Residue Replacements at the Interface Between an Antibody Fv and a Pyridoxamine 5'-Phosphate Oxidase Family Protein

The target is a pyridoxamine 5'-phosphate oxidase family protein from a Chloroflexota bacterium, and the binder is an antibody Fv made of a heavy chain (HC) and a light chain (LC). All structures, contacts and outcomes described here come from computation; none has been measured in the laboratory. Residues are numbered sequentially along each chain, not by an antibody numbering scheme.

Target sequence: MSNRLATAKNIWVATVRPDGRPHLAPVWFVTANGHWYFVTDPKSVKARNLHSNSRMALSLEDGNDPLVVEGEASPVQPSVEVIRLFKEKYDWDITTDTQYSKVYEVRVSRHLMGKE

Starting design: VH: EVQLQESGPSLVKPSQTLSLTCSVTGVSVSDQFWNWIRKFPGNKFEYMGYINQFGTLLYNPSLKSRISFTRDTSKNQFYLKLNSVTTEDTATYYCAISQLHIWGAGTTVTVSS VL: DVVMTQSPVSLPVSLGDQASISCRSSQSLLSDNGYNLLHWFLQKPGQSPKLLIYKASNLFSGVPDRFSGSGSGTDFTFKISRVEAEDLGVYFCFQTLYLPETFGGGTKLEIK

Backbone model:
Amino acid sequence: MSNRLATAKNIWVATVRPDGRPHLAPVWFVTANGHWYFVTDPKSVKARNLHSNSRMALSLEDGNDPLVVEGEASPVQPSVEVIRLFKEKYDWDITTDTQYSKVYEVRVSRHLMGKE
Amino acid sequence: EVQLQESGPSLVKPSQTLSLTCSVTGVSVSDQFWNWIRKFPGNKFEYMGYINQFGTLLYNPSLKSRISFTRDTSKNQFYLKLNSVTTEDTATYYCAISQLHIWGAGTTVTVSS
Amino acid sequence: DVVMTQSPVSLPVSLGDQASISCRSSQSLLSDNGYNLLHWFLQKPGQSPKLLIYKASNLFSGVPDRFSGSGSGTDFTFKISRVEAEDLGVYFCFQTLYLPETFGGGTKLEIK
């Protein structure tokens, strides 16, 4: 059985600005041990939004075969496994990235639609 | 291997728009984010900003009103436009990949009447 | 803007000497993930810049271990344990925590 999370290139991340306006942006991601991980620039809108409100949603790209979850994103130091998964999936050593240096762990609180 | 090369005019008149091209080989423009940096006379670098793999832009605020980055995935190139140049924009312009670990050779642009 | 102050501006050395370069930032570069977002580059004469050290103390791939970086917050140091001819050029620190990202003014490493 193929794992579409391992092959899906992007997710869309929904966050909330301090004034309540929504923000939606695509990111690269991996999954490990029931959690989702993405990396972003600490200077980005999504990083600022998550600083003030860790609640978020994320979605795969295909609305005809959707996967949508809600959860909370927390900054973490990535594990060896998470580093390896980003390297395998994207040929990206996230530890050397000087700009994309903020790693988020998403703990899912609710599956809104779809199956993995 | 990944290689970057800047190209464009070496001389631009004040008030004109500077247009530069970065040509990329060895990796797809759509798979990385791309930076522009310039070096002024006197060894002073200025980071100009990036365009990421999704087309998301980050500009140096001092340039935000004059600058735009775009890319063309079919040509594997990305671009800098800088409007309304003055002599203070005279510099060597570099493009660079992702973490700034691979840079182009640089292209020198003089703004002079 | 975050001001990056390097010293010295020029560092004359003999081959085999130890070299030490300081970079001070006007604001702390320690991120809330615990990383110091301060990096070191070398530009040799006639060449484009090369990344040497990322996140204050980590050697980039292929960089000789005679190079090292240290420091945290606002004060950072770059060292070469034994200078070789290929190390000559201008060294720059660079911060990526605050917009705009800013470079130091450079330190020219040269033979005395």

In the starting model, the two chains share a surface built largely from target loops and strand edges. The heavy chain covers Pro26, Val27 and Trp28 with HC Phe54, while HC Phe33 and HC Tyr50 lie against Gln99 and Tyr100 of the target. HC Asp31 forms a salt bridge with target Lys9. The light chain reaches the strand around target Lys102, where LC Asp32 supplies an opposite charge, and LC Tyr35 contacts target Gln77. LC Glu101 pairs with target Lys43, although it also lies close to the like-charged Asp41. This design serves as the first template; each later design is compared with the template current at that point.

The first design carries the replacement N33T in LC CDR-L1. In the template, the LC Asn33 side chain hydrogen-bonds to the backbone of target Val76, its backbone hydrogen-bonds to Gln77, and it lies against Lys102. Predicted affinity is essentially unchanged, and the template is kept. LC Thr33 retains the backbone hydrogen bond and the Lys102 contact and adds one with Pro75, which may offset the lost side-chain hydrogen bond.

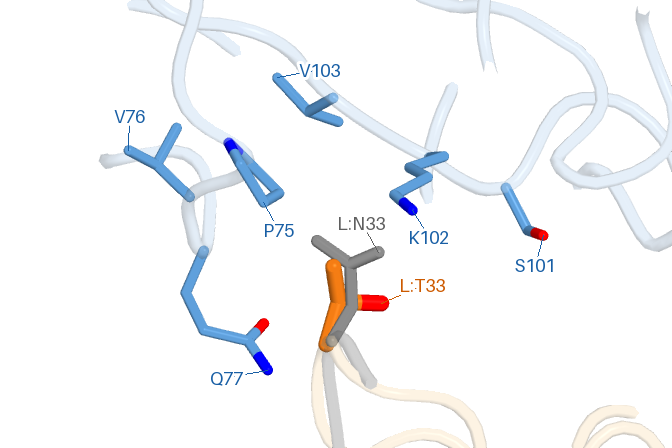
Close-up of LC N33T near target Pro75, Gln77 and Lys102, with the old side chain in gray, the new one in orange and the target's residues in blue. Each close-up shows one of several predicted models, with close polar atoms joined by dashes; the description keeps to bonds found in a majority of the models.

The next design combines HC F54W in CDR-H2 with LC Y54R in the framework. HC Phe54 covers target Asn10, Pro26, Val27 and Trp28, and LC Tyr54 rests on Thr96. The pair is predicted to weaken binding strongly, so neither replacement is carried forward. The model finds no reliable placement for this design, so new contacts cannot be described and the loss cannot be assigned to either replacement.

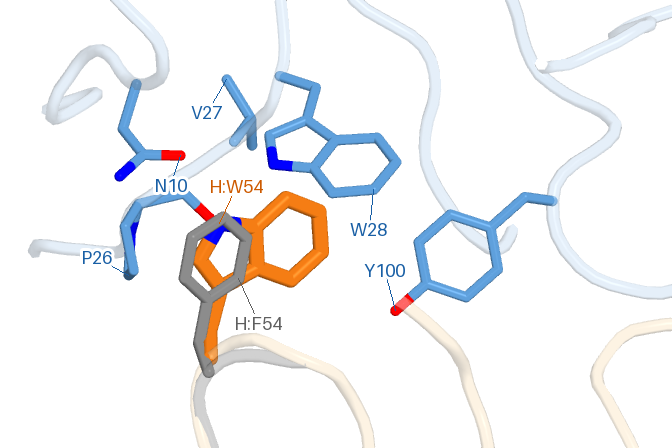
Close-up of HC F54W, laid onto the earlier design's pose, near target Pro26, Val27 and Trp28.

HC F54G is then paired with LC L37R in CDR-L1. The first removes the aromatic side chain over Pro26, Val27 and Trp28; the second puts a long, positively charged side chain where LC Leu37 touches target Ser101. This is a far poorer predicted binder, and the template stands. Again no trustworthy placement emerges. Loss of the nonpolar ring is a plausible contributor, but the arginine cannot be excluded.

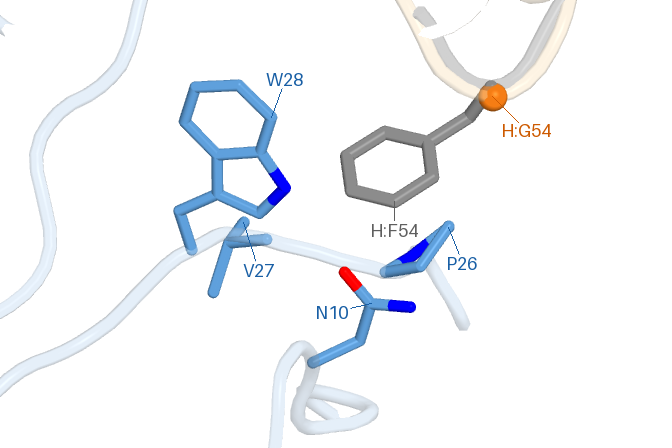
Close-up of HC F54G, laid onto the earlier design's pose, near target Pro26, Val27 and Trp28.

LC L97I, in CDR-L3, exchanges one branched nonpolar side chain for another of the same size. LC Leu97 sits at the margin of the interface, only just within reach of target Lys43. The replacement is computed to be neutral, and the template does not change. LC Ile97 has the same marginal contact, in keeping with so conservative an exchange.

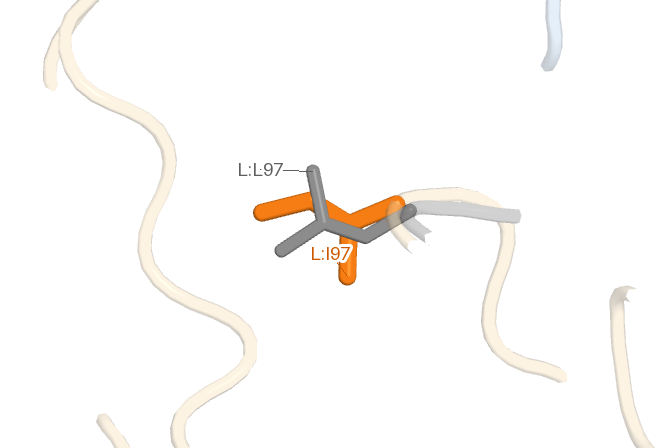
Close-up of LC L97I, with no target residue close enough to be drawn.

Two heavy-chain replacements follow together: W34L in CDR-H1 and Q53M in CDR-H2. HC Trp34 has no steady contact with the target, whereas HC Gln53 lies against target Trp28. The combination is expected to enhance affinity, and both replacements enter the template. HC Met53 still contacts Trp28, and its nonpolar side chain may suit that aromatic surface better than a polar amide. Elsewhere, HC Asn35 gains a hydrogen bond to target Gln99, and HC Gln99 and HC His101 gain hydrogen bonds to Thr98 and Thr96. The separate contributions of the two replacements remain unknown.

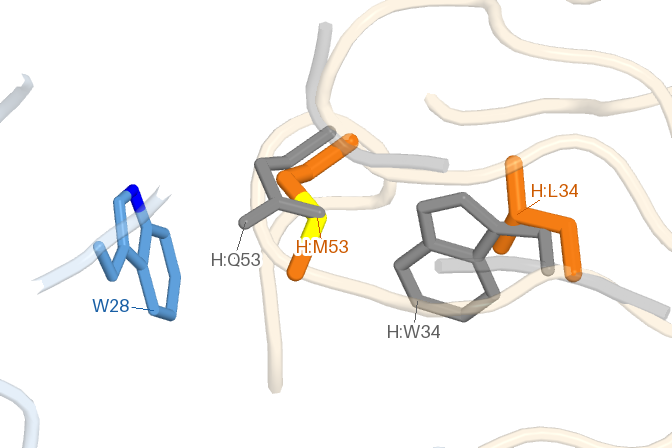
Close-up of HC Q53M and HC W34L near target Trp28.

With this template, LC Y35N replaces an aromatic CDR-L1 residue that lies against target Gln77. Predicted affinity is lower, and LC Tyr35 is retained. LC Asn35 does form a hydrogen bond to Gln77, but it no longer packs there. The smaller side chain probably gives up more contact surface than the hydrogen bond repays.

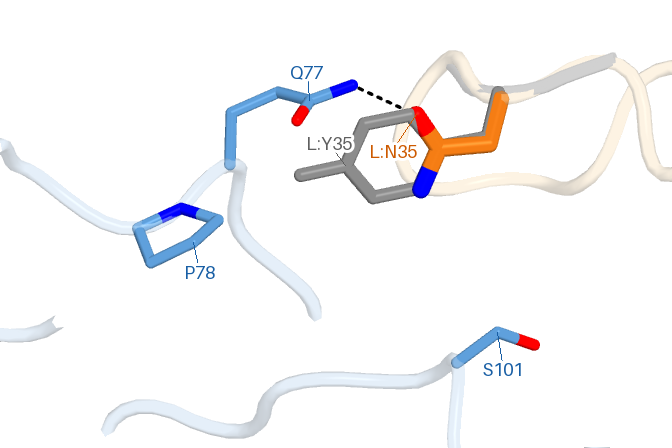
Close-up of LC Y35N near target Gln77, Pro78 and Ser101.

The following design joins HC T56D in CDR-H2 with HC Q99G in CDR-H3. HC Thr56 makes no steady target contact. HC Gln99 hydrogen-bonds to and packs against target Asp97, and its backbone hydrogen-bonds to Thr98. Together the replacements are predicted to strengthen binding, and both are adopted in the template. HC Gly99 preserves the backbone hydrogen bond to Thr98, HC Phe33 now contacts Asp97, and HC Asp56 remains without a steady contact. The glutamine side chain thus appears dispensable in this combination, though the contacts do not show which replacement brings the gain.

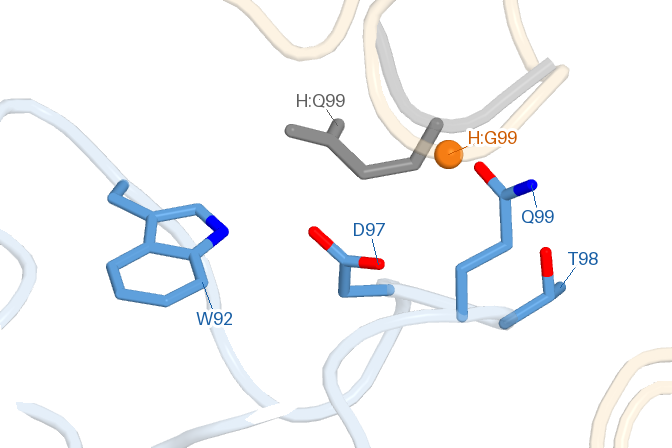
Close-up of HC Q99G near target Asp97, Thr98 and Gln99.

HC F54D, now tested alone, places a negative charge where HC Phe54 covers target Asn10, Pro26, Val27 and Trp28. It is computed to be highly unfavorable, and HC Phe54 stays in the template. HC Asp54 finds a salt bridge with target Lys46, but the nonpolar contacts vanish, as do the HC Asp31 salt bridge with Lys9 and the HC Asn52 hydrogen bond to Tyr100. One new ionic pair probably cannot compensate for losing the aromatic ring from this largely nonpolar patch.

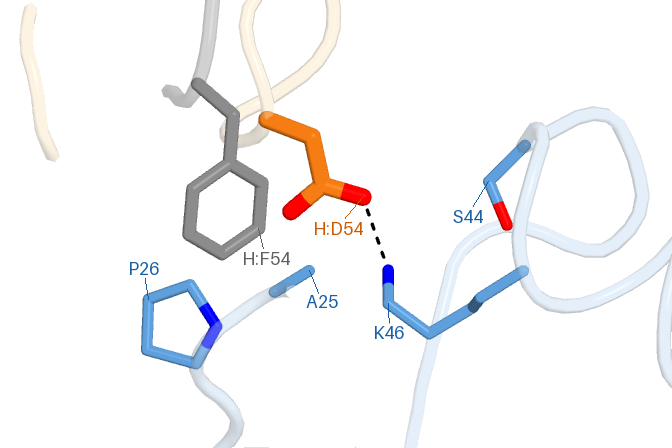
Close-up of HC F54D near target Pro26 and Lys46, with the old binder laid onto the new pose.

LC L99F enlarges a CDR-L3 side chain that lies against target Lys43. The design is a poorer predicted binder, and the template is left as it was. LC Phe99 still touches Lys43, but HC Tyr50 loses its contact with Asp41 and HC Phe54 its contact with Asn10. The bulkier ring may disturb the surrounding arrangement, although the local contact itself does not explain the result.

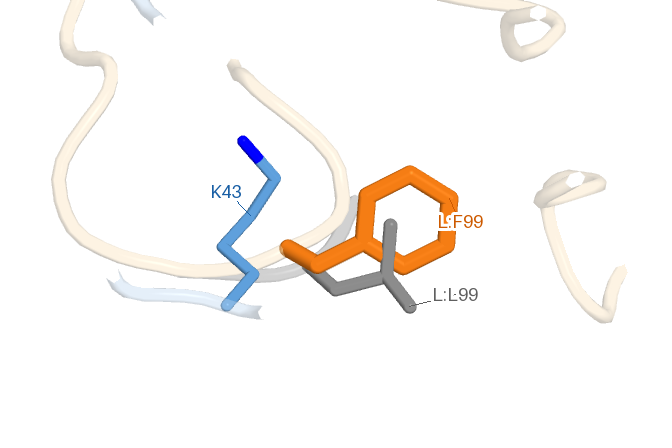
Close-up of LC L99F near target Lys43.

LC L37P and LC H39Y change two CDR-L1 positions at once. LC Leu37 contacts target Ser101, and LC His39 contacts Thr98. The pair is expected to reduce affinity sharply, and neither is carried forward. LC Pro37 has no steady target contact, while LC Tyr39 still lies against Thr98. Contacts from HC Asn35 and HC Leu100 to Gln99, and from LC Tyr35 to Gln77, also disappear. Proline's rigid backbone may upset the loop, but the paired test cannot confirm this.

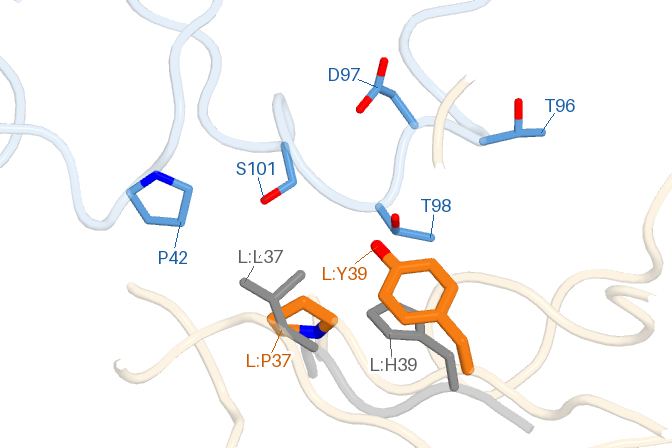
Close-up of LC H39Y and LC L37P near target Thr98 and Ser101.

LC Y35Q and LC Y54Q replace two tyrosines with glutamine. LC Tyr35 lies against target Gln77, and LC Tyr54 against Thr95 and Thr96. Predicted affinity is much lower, and both tyrosines remain in the template. LC Gln35 makes only a faint contact with Ser101, and LC Gln54 keeps Thr96 but not Thr95. Losing two aromatic surfaces is a likely cause, with their individual shares unresolved.

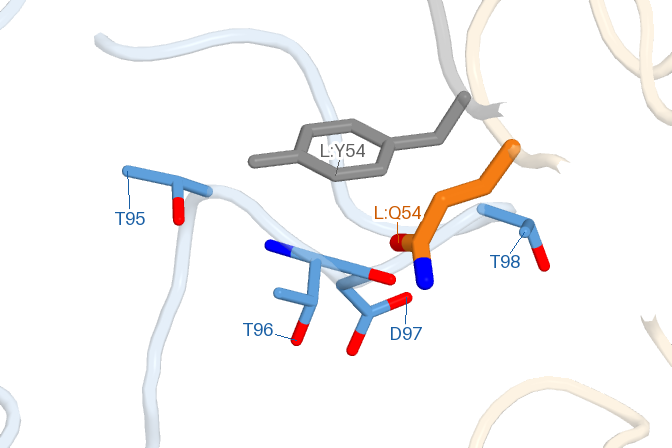
Close-up of LC Y54Q near target Thr95 and Thr96.

HC N52Y and HC F54W both enlarge CDR-H2. HC Asn52 hydrogen-bonds to target Tyr100, and HC Phe54 covers Asn10, Pro26, Val27 and Trp28. This design is predicted to weaken binding markedly, so the template again persists. HC Tyr52 keeps the hydrogen bond and adds packing on Tyr100; HC Trp54 hydrogen-bonds to Asn10 and still covers Pro26, Val27 and Trp28. Only the HC Phe33 contact with Asp97 is lost. The contacts therefore do not account for the drop, though crowding by two larger side chains is possible.

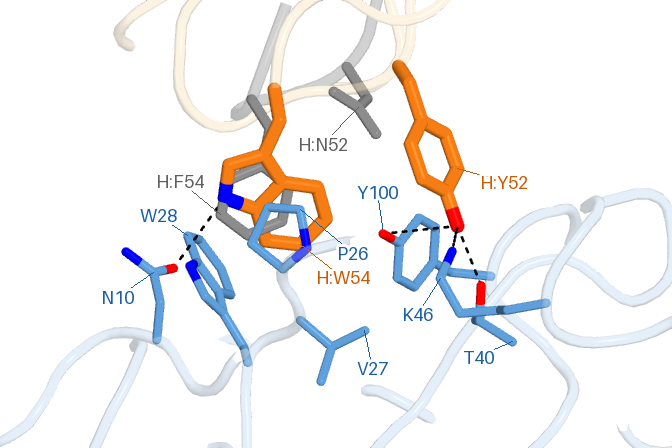
Close-up of HC F54W and HC N52Y near target Pro26, Val27, Trp28 and Tyr100.

LC D32Q removes a negative charge from CDR-L1. LC Asp32 forms a salt bridge with target Lys102 and also touches Pro75. The replacement is computed to be strongly unfavorable, and LC Asp32 is kept. LC Gln32 hydrogen-bonds to His51 and Lys102, but, being neutral, it cannot restore the salt bridge. That lost charge pairing is the likeliest reason.

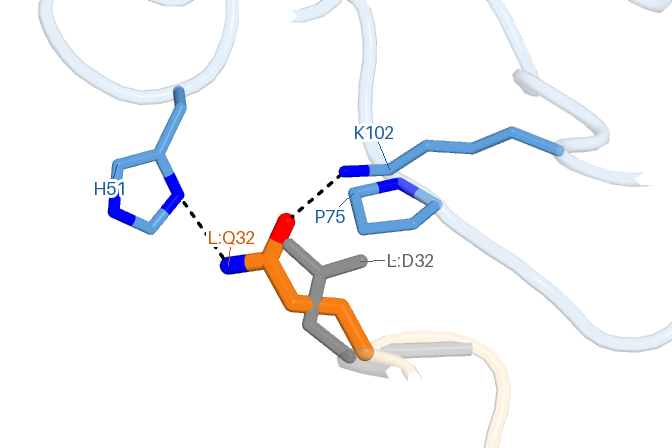
Close-up of LC D32Q near target His51, Pro75 and Lys102.

HC F33V trims an aromatic CDR-H1 side chain that contacts target Trp92, Asp97 and Tyr100. It is a better predicted binder, and the valine joins the template. HC Val33 keeps only the Tyr100 contact, so contact loss alone would suggest the opposite result. A smaller nonpolar side chain may simply fit more comfortably here, but the contacts do not establish this.

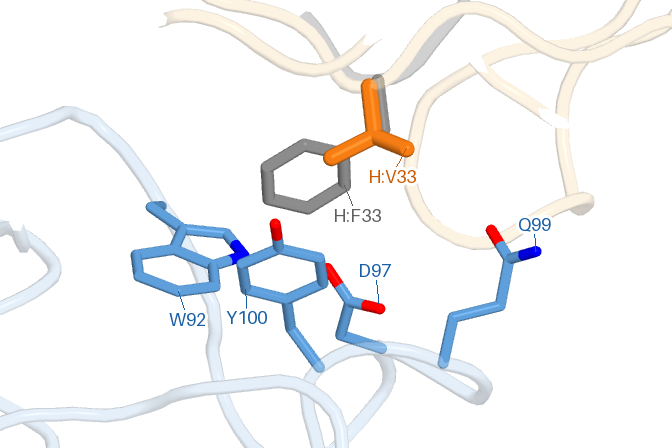
Close-up of HC F33V near target Trp92, Asp97 and Tyr100.

The last template is also the best design overall. It carries HC F33V, W34L, Q53M, T56D and Q99G on an unchanged light chain, and its predicted affinity is far higher than that of the starting design.

Final design: VH: EVQLQESGPSLVKPSQTLSLTCSVTGVSVSDQVLNWIRKFPGNKFEYMGYINMFGDLLYNPSLKSRISFTRDTSKNQFYLKLNSVTTEDTATYYCAISGLHIWGAGTTVTVSS VL: DVVMTQSPVSLPVSLGDQASISCRSSQSLLSDNGYNLLHWFLQKPGQSPKLLIYKASNLFSGVPDRFSGSGSGTDFTFKISRVEAEDLGVYFCFQTLYLPETFGGGTKLEIK

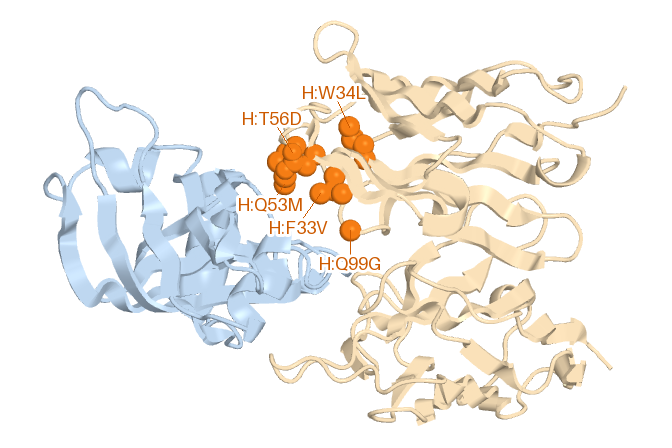
The whole final complex, with the target in pale blue, the binder in pale orange and the side chains that differ from the starting design as orange spheres.

Taken together, the predictions favor a binder that matches each part of this target with a different chemistry. The patch formed by target Pro26, Val27 and Trp28 calls for a nonpolar aromatic side chain, supplied by HC Phe54. Aspartate there is strongly disfavored on its own; glycine and tryptophan also fare badly, but only in designs with a second replacement. Beside it, methionine at HC 53 suits Trp28, with the reservation that it arrives together with W34L.

Target Lys102 favors a negative charge, and LC Asp32 provides it; a neutral glutamine is a poor substitute. LC Glu101 and HC Asp31 offer similar pairings to Lys43 and Lys9, although neither is tested by replacement. Next to Gln77, the predictions favor tyrosine at LC 35: asparagine is worse even with a hydrogen bond, and glutamine fails alongside Y54Q. LC Tyr54, LC Leu37 and LC His39 are best left in place, with less certainty, because they change only in pairs.

Larger side chains are not automatically better. Near Tyr100, valine is preferred to phenylalanine at HC 33, and near Lys43, leucine is preferred to phenylalanine at LC 99. At HC 99, glycine is acceptable in combination with T56D, while its backbone still reaches Thr98. LC 33 accepts asparagine or threonine, and LC 97 leucine or isoleucine, with little predicted difference. What the predictions advise against most clearly is placing charge on the nonpolar patch or removing it opposite Lys102.